Biochemist: The starting design is a nanobody against the WSC domain of Arthroderma benhamiae protein ARB_07870.

Target: DYTFDGCYTDTPESRALTSAAFVKENMTIAACSSLCKGYQFFGLEYGTECYCGDTRSNSSMQAPKSECNQPCGGDSSETCGAGYRIAIYKDD

Starting nanobody: QLQLVESGGGLVQAGGSMRLSCAASRNVFFYWVGWHRQAPGKQRELVAKIFAQTTEYADSVKGRFTISRDNTKNTVYLQMNSLKVEDTAVYYCAARLLRSPEVYWGQGTQVTVSS

The two are predicted to dock like this:
């Protein structure tokens, strides 16, 4: 099971999670979780971007949760990070 | 900065196959890398693009063309099967960082499909 780890800064030049990535217009938290099955972390950014990794980069700094409030492309009742903000979930 | 070099174009009979390569001067895993083509007298059109594990294709090439990459060689490929005369065009490799307005283009490679 994955639990919310936090909202973090993120940039295309220096990603928090670097093992895999997916972009879907209809992205959801559940979809990203499924795509990243087996990784320690998954993260959502900009409503449509999904990133996977086994470590979180030290270059990404924790940000207020309210900055990860962009609606998911596939379910506007959920949030999927924001521009330059990745909402990271950690596997228990 | 980012340089892209296409190769693999040439002359091929209809129904045949051809693979194009786009060698990048640096890692492009987190770029949208795409193949575009331009036939004489037509607008340049996207054929296929790849970002990490995500691929997209124009309807006209689905099932016939496959985009892939080898990150160890910083190279993106376009495998073209079941080629048609309508696929004749100059094929260009392009790359863009996610959500950036800046697009890097290669010089293009000619693909000619004869009947």
């Amino acid at each position: 099971d994955y639990t919310f780890d936090g909202c973090y800064t993120d940039t295309p030049e220096s990603r928090a999670l670097t093992s895999a990535a997916f972009v879907k217009e209809n992205m959801t938290i559940a979809a990203c979780s499924s795509l990243c099955k087996g990784y320690q972390f998954f993260g959502l950014e900009y409503g449509t971007e999904c990133y996977c990794g086994d470590t979180r980069s030290n270059s990404s700094m924790q940000a207020p949760k309210s900055e990860c409030n962009q609606p998911c492309g596939g379910d506007s009742s959920e949030t999927c990070g924001a521009g330059y903000r990745i909402a990271i979930y950690k596997d228990d | 900065q980012l340089q892209l070099v296409e190769s693999g174009g040439g002359l091929v009979q209809a129904g045949g196959s051809m693979r194009l390569s786009c060698a990048a001067s640096r890692n492009v895993f987190f770029y949208w890398v795409g193949w575009h083509r331009q036939a004489p007298g037509k607008q340049r059109e996207l054929v296929a693009k790849i970002f990490a594990q995500t691929t997209e294709y124009a309807d006209s090439v689905k099932g016939r063309f496959t985009i892939s990459r080898d990150n160890t060689k910083n190279t993106v490929y376009l495998q073209m099967n079941s080629l048609k005369v309508e696929d004749t065009a100059v094929y260009y490799c392009a790359a863009r960082l996610l959500r950036s307005p800046e697009v890097y283009w290669g010089q293009g490679t000619q693909v000619t499909v004869s009947s």

How does it sit?

Structural biologist: All structures and binding effects here are computed, and none has been tested experimentally. Numbering runs sequentially along each chain, not by an antibody scheme. The binder's CDR2 lies along the target strand spanning S19 to V23, while F30 in CDR1 rests against target R15, T18 and Y51. CDR3 reaches target P12, Y46 and an acidic pair, E45 and E49.

Biochemist: Round one is Q53T/L98Y. Binder Q53 touches target A20 and F22 and hydrogen-bonds to the A21 backbone, while L98 lies against target E49. What happens?

Structural biologist: The pair is expected to reduce affinity greatly. No reliable pose emerges, so there are no new contacts to read, and neither edit can be singled out. The starting design remains the incumbent, our best so far.

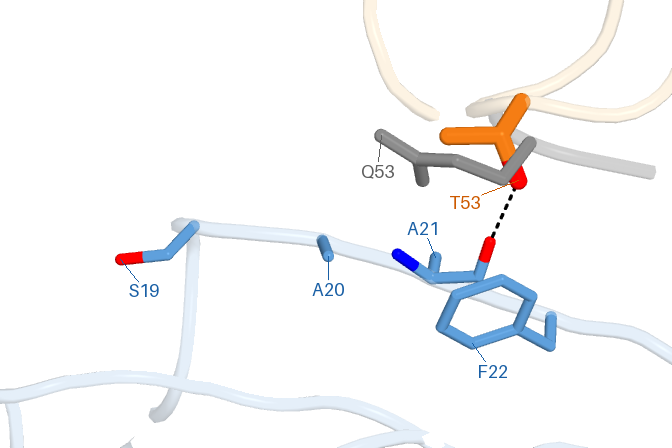
Q53T beside target S19 to F22, with the old side chain gray, the new one orange and target residues blue. In every panel, a dashed line is a polar contact in that particular model; the text counts only contacts that most of the models share.

Biochemist: What about Q53D/R99H? Besides changing that strand contact, it replaces R99, which forms salt bridges with target E45 and E49, leans on Y46 and lies near the positive R15.

Structural biologist: Predicted affinity is essentially unchanged, so the incumbent stays. D53 preserves glutamine's contacts. H99 loses the salt bridges but still meets Y46 and hydrogen-bonds to E49. That bond and less repulsion from R15 may compensate, although the two edits could also offset each other.

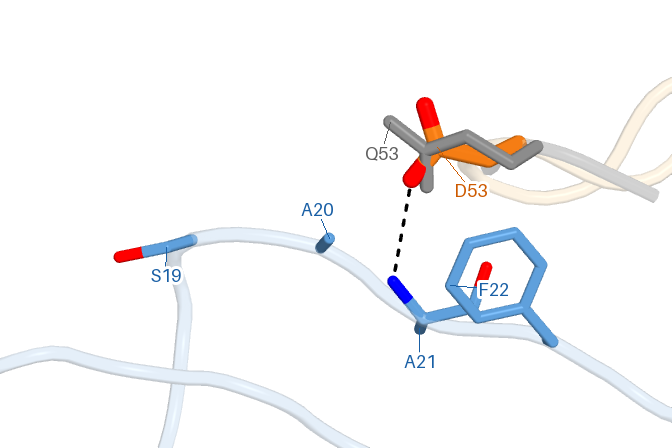
Q53D beside target S19, A20, A21 and F22.

Biochemist: And R99G alone, at the same site beside the acidic pair?

Structural biologist: That is computed to be strongly unfavorable, and the binder cannot be placed with confidence. Glycine has no side chain to offer target E49 or Y46, which probably explains the loss.

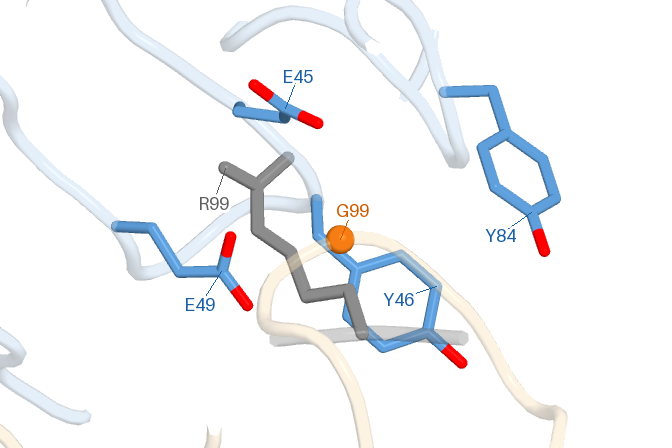
R99G near target E45, Y46, E49 and Y84, with the old binder laid onto the new pose.

Biochemist: Round four is F29I/A52W. Binder F29 grazes target T18, S19 and A20, and A52 sits against target A21.

Structural biologist: Affinity is expected to fall sharply, and no dependable pose is found. Tryptophan may be too bulky where CDR2 meets the strand, but its effect cannot be separated from that of F29I.

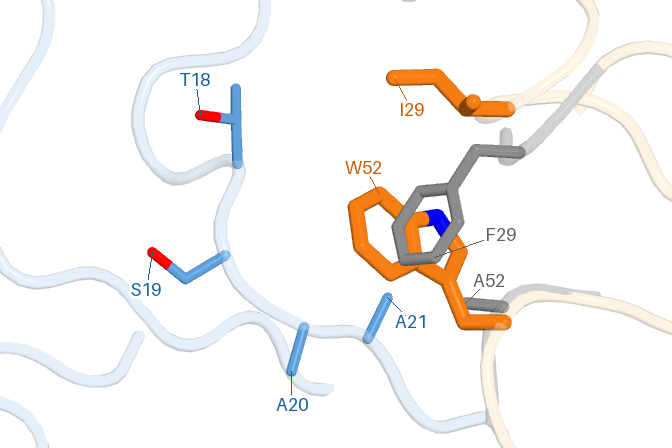
A52W and F29I beside target T18 to A21.

Biochemist: How does L97Q fare? The leucine rests on P12 in a target loop.

Structural biologist: It is computed to be favorable and becomes the incumbent. Q97 only brushes target P12 and E13, so the contacts don't explain the gain. A polar side chain may simply suit this partly charged loop better.

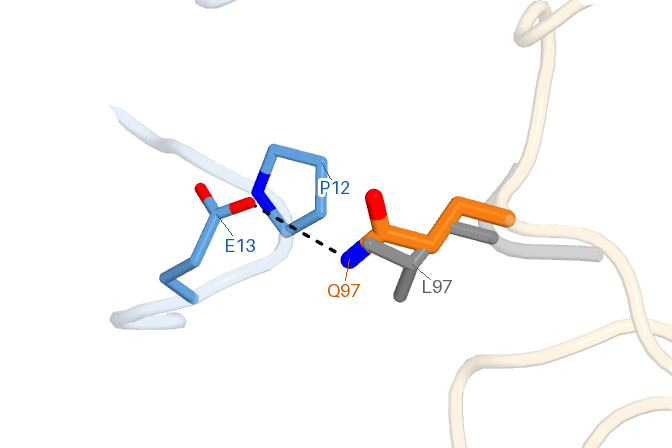
L97Q beside target P12 and E13.

Biochemist: With Q97 carried forward, what does F30M do? The ring now touches target R15, T18, A21 and Y51.

Structural biologist: It is expected to reduce affinity substantially, and the pose becomes uncertain. Methionine is also hydrophobic, so the site probably needs more than that: a flat, rigid ring can lie against arginine and tyrosine in ways a flexible chain cannot.

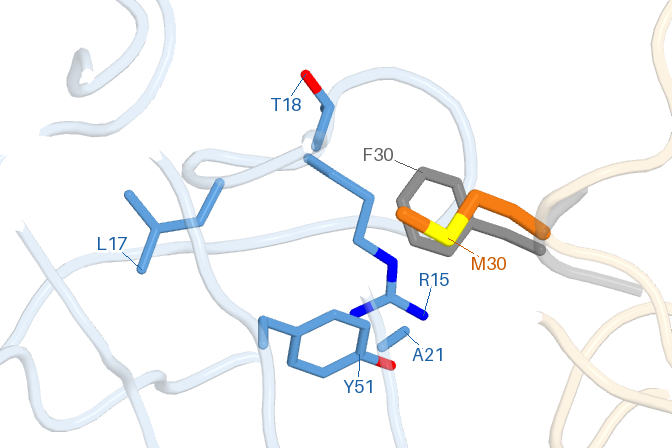
F30M among target R15, L17, T18, A21 and Y51.

Biochemist: F30D/Q53L changes that same ring, plus the glutamine bonded to target A21. What is the prediction?

Structural biologist: The pair is computed to be unfavorable, again without a trustworthy pose. Losing the aromatic ring is a plausible cause, but leucine also cannot make side-chain hydrogen bonds, so either edit could contribute.

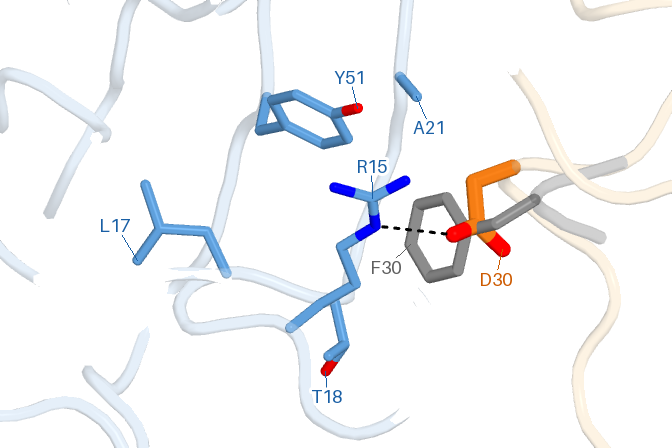
F30D among target R15, L17, T18, A21 and Y51.

Biochemist: Round eight is A52G, removing the methyl group that touches target A21.

Structural biologist: This is expected to enhance affinity greatly, and it joins Q97 in the incumbent. G52 hardly contacts A21, but neighboring binder F51 now reaches target Y51. Less bulk, or glycine's backbone freedom, may let CDR2 settle more snugly, which would also fit the tryptophan result.

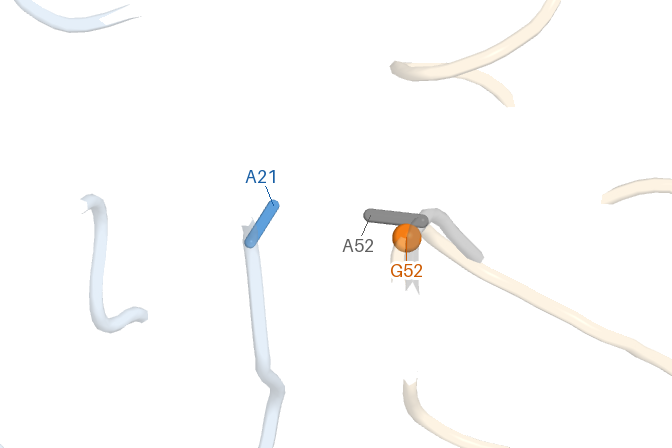
A52G beside target A21.

Biochemist: Next is F29Y/R99K. Binder F29 now rests on target A20, and R99 still bridges the acidic pair.

Structural biologist: The combination is computed to be unfavorable. K99 keeps both salt bridges and adds contacts with target G83 and Y84. Y29 gains a hydrogen bond to the target A21 backbone, while binder Q53 loses its side-chain bond there and its contact with A20. Competition for the strand might be the cost, though neither edit is isolated.

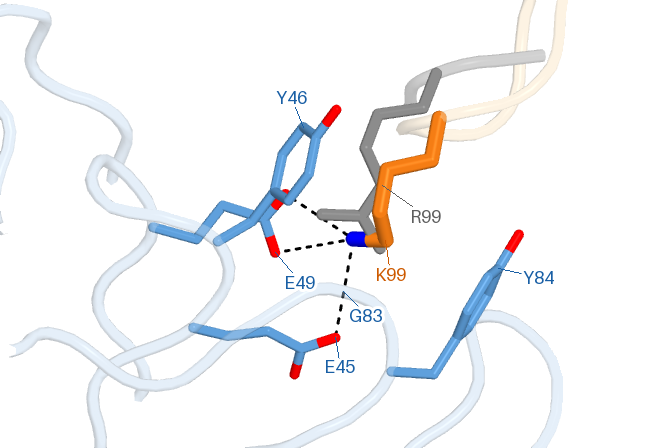
R99K near target E45, Y46, E49, G83 and Y84.

Biochemist: And L98F, where the leucine lies against target E49?

Structural biologist: It is expected to reduce affinity markedly. F98 itself touches more of the target, meeting Y46, E49, G83 and Y84 and bonding to Y84 through its own backbone. However, binder R99 loses both salt bridges. The larger ring appears to gain its contacts at the expense of more valuable ones next door.

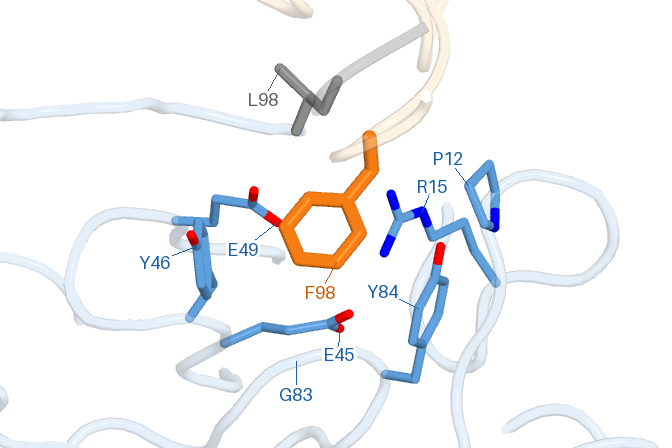
L98F near target E45, Y46, E49, G83 and Y84.

Biochemist: What about R96K? That arginine has no persistent contact with the target.

Structural biologist: It is computed to be about neutral and isn't kept. Lysine makes no lasting contact either and preserves the charge, which probably explains the indifference. Binder W32 loses its contact with target V23 at no evident cost.

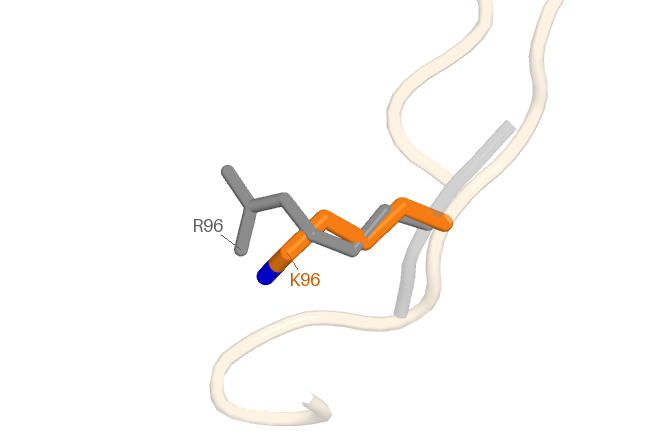
R96K, with no target residue close enough to be drawn.

Biochemist: Round twelve is Q53M/T54F. These binder residues hydrogen-bond to the target backbone at A21 and V23, respectively.

Structural biologist: Together they are computed to be highly unfavorable. M53 keeps the backbone pairing and still touches target A20 and F22, but both side-chain hydrogen bonds vanish, and F54 only skims the strand. The exposed backbone probably needs polar partners, though I can't divide the loss between the edits.

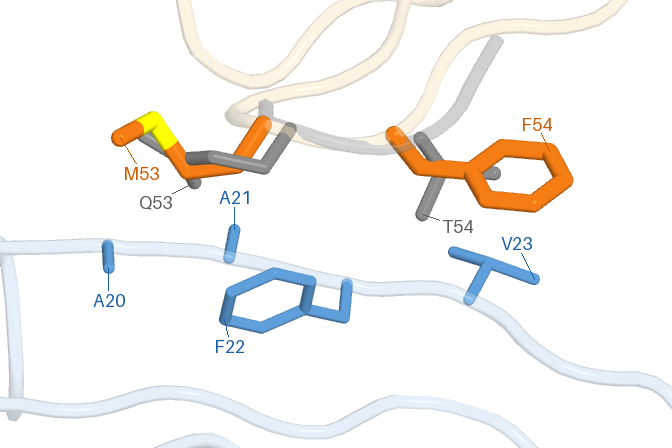
Q53M and T54F along target A20 to V23.

Biochemist: What does R99M do, given arginine's contacts with target E45, E49 and Y46?

Structural biologist: A large reduction in affinity is expected. M99 lies against target Y46, G83 and Y84 but offers the glutamates neither charge nor a good hydrogen bond. Set beside the histidine result, this suggests that the position needs a polar link to E49 as well as bulk.

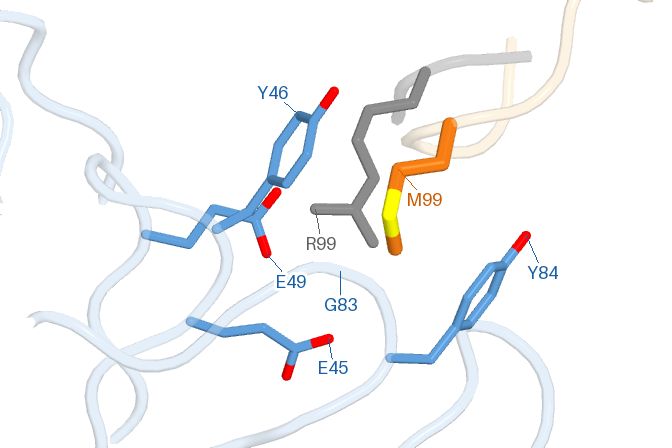
R99M near target E45, Y46, E49, G83 and Y84.

Biochemist: And Q53N/Q97R? Binder Q53 holds the target strand from A20 to F22, while Q97 lightly touches target P12 and E13.

Structural biologist: The pair is expected to enhance affinity, and both edits are kept. The shorter N53 retains the strand contacts, while R97 hydrogen-bonds to the P12 backbone and lies against E13. A long, positive side chain plausibly suits that acidic loop, although no salt bridge appears and asparagine may share the credit.

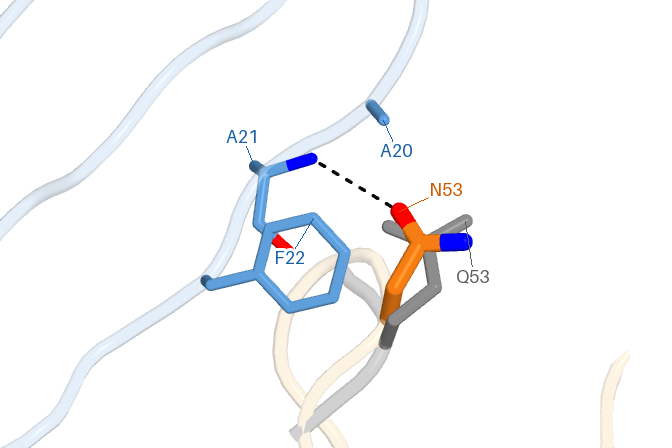
Q53N beside target A20, A21 and F22.

Biochemist: Which design comes out best overall?

Structural biologist: It carries A52G/Q53N/L97R, with position 97 passing through glutamine on the way. Its interface is confidently modeled, and the edits together are expected to enhance affinity greatly over the start.

Final nanobody: QLQLVESGGGLVQAGGSMRLSCAASRNVFFYWVGWHRQAPGKQRELVAKIFGNTTEYADSVKGRFTISRDNTKNTVYLQMNSLKVEDTAVYYCAARRLRSPEVYWGQGTQVTVSS

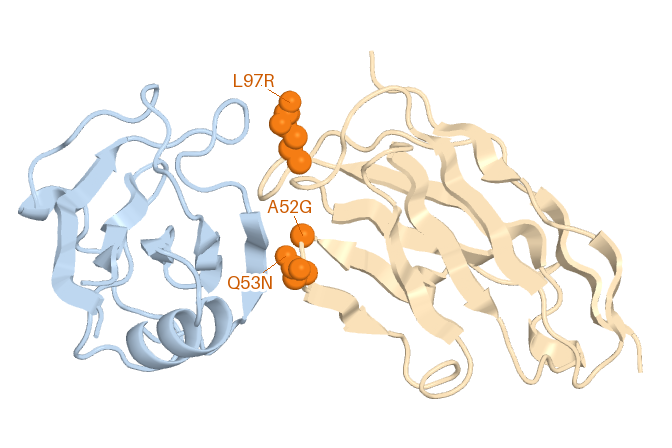
The final complex, with the target pale blue, the binder pale orange and side chains that differ from the start as orange spheres.

Biochemist: So what does this target want from a binder?

Structural biologist: The predictions favor a CDR2 fitted closely to the target strand: glycine at 52, followed by polar side chains such as N53 and T54 that bond to the backbone of target A21 and V23. Binder F51 and W32 cover V23, and phenylalanine is preferred at 30, against target R15 and Y51. In CDR3, they favor a polar residue at 97 beside target P12 and E13, leucine at 98, and arginine at 99 facing target E45 and E49.

They disfavor replacing the ring at binder position 30, adding one at 98, or leaving 99 unable to make a polar contact. Bulk at 52 and hydrophobic residues at 53 and 54 also look risky, though that evidence comes from paired edits. Extra contacts are not predicted to help when they displace the polar interactions anchoring the interface.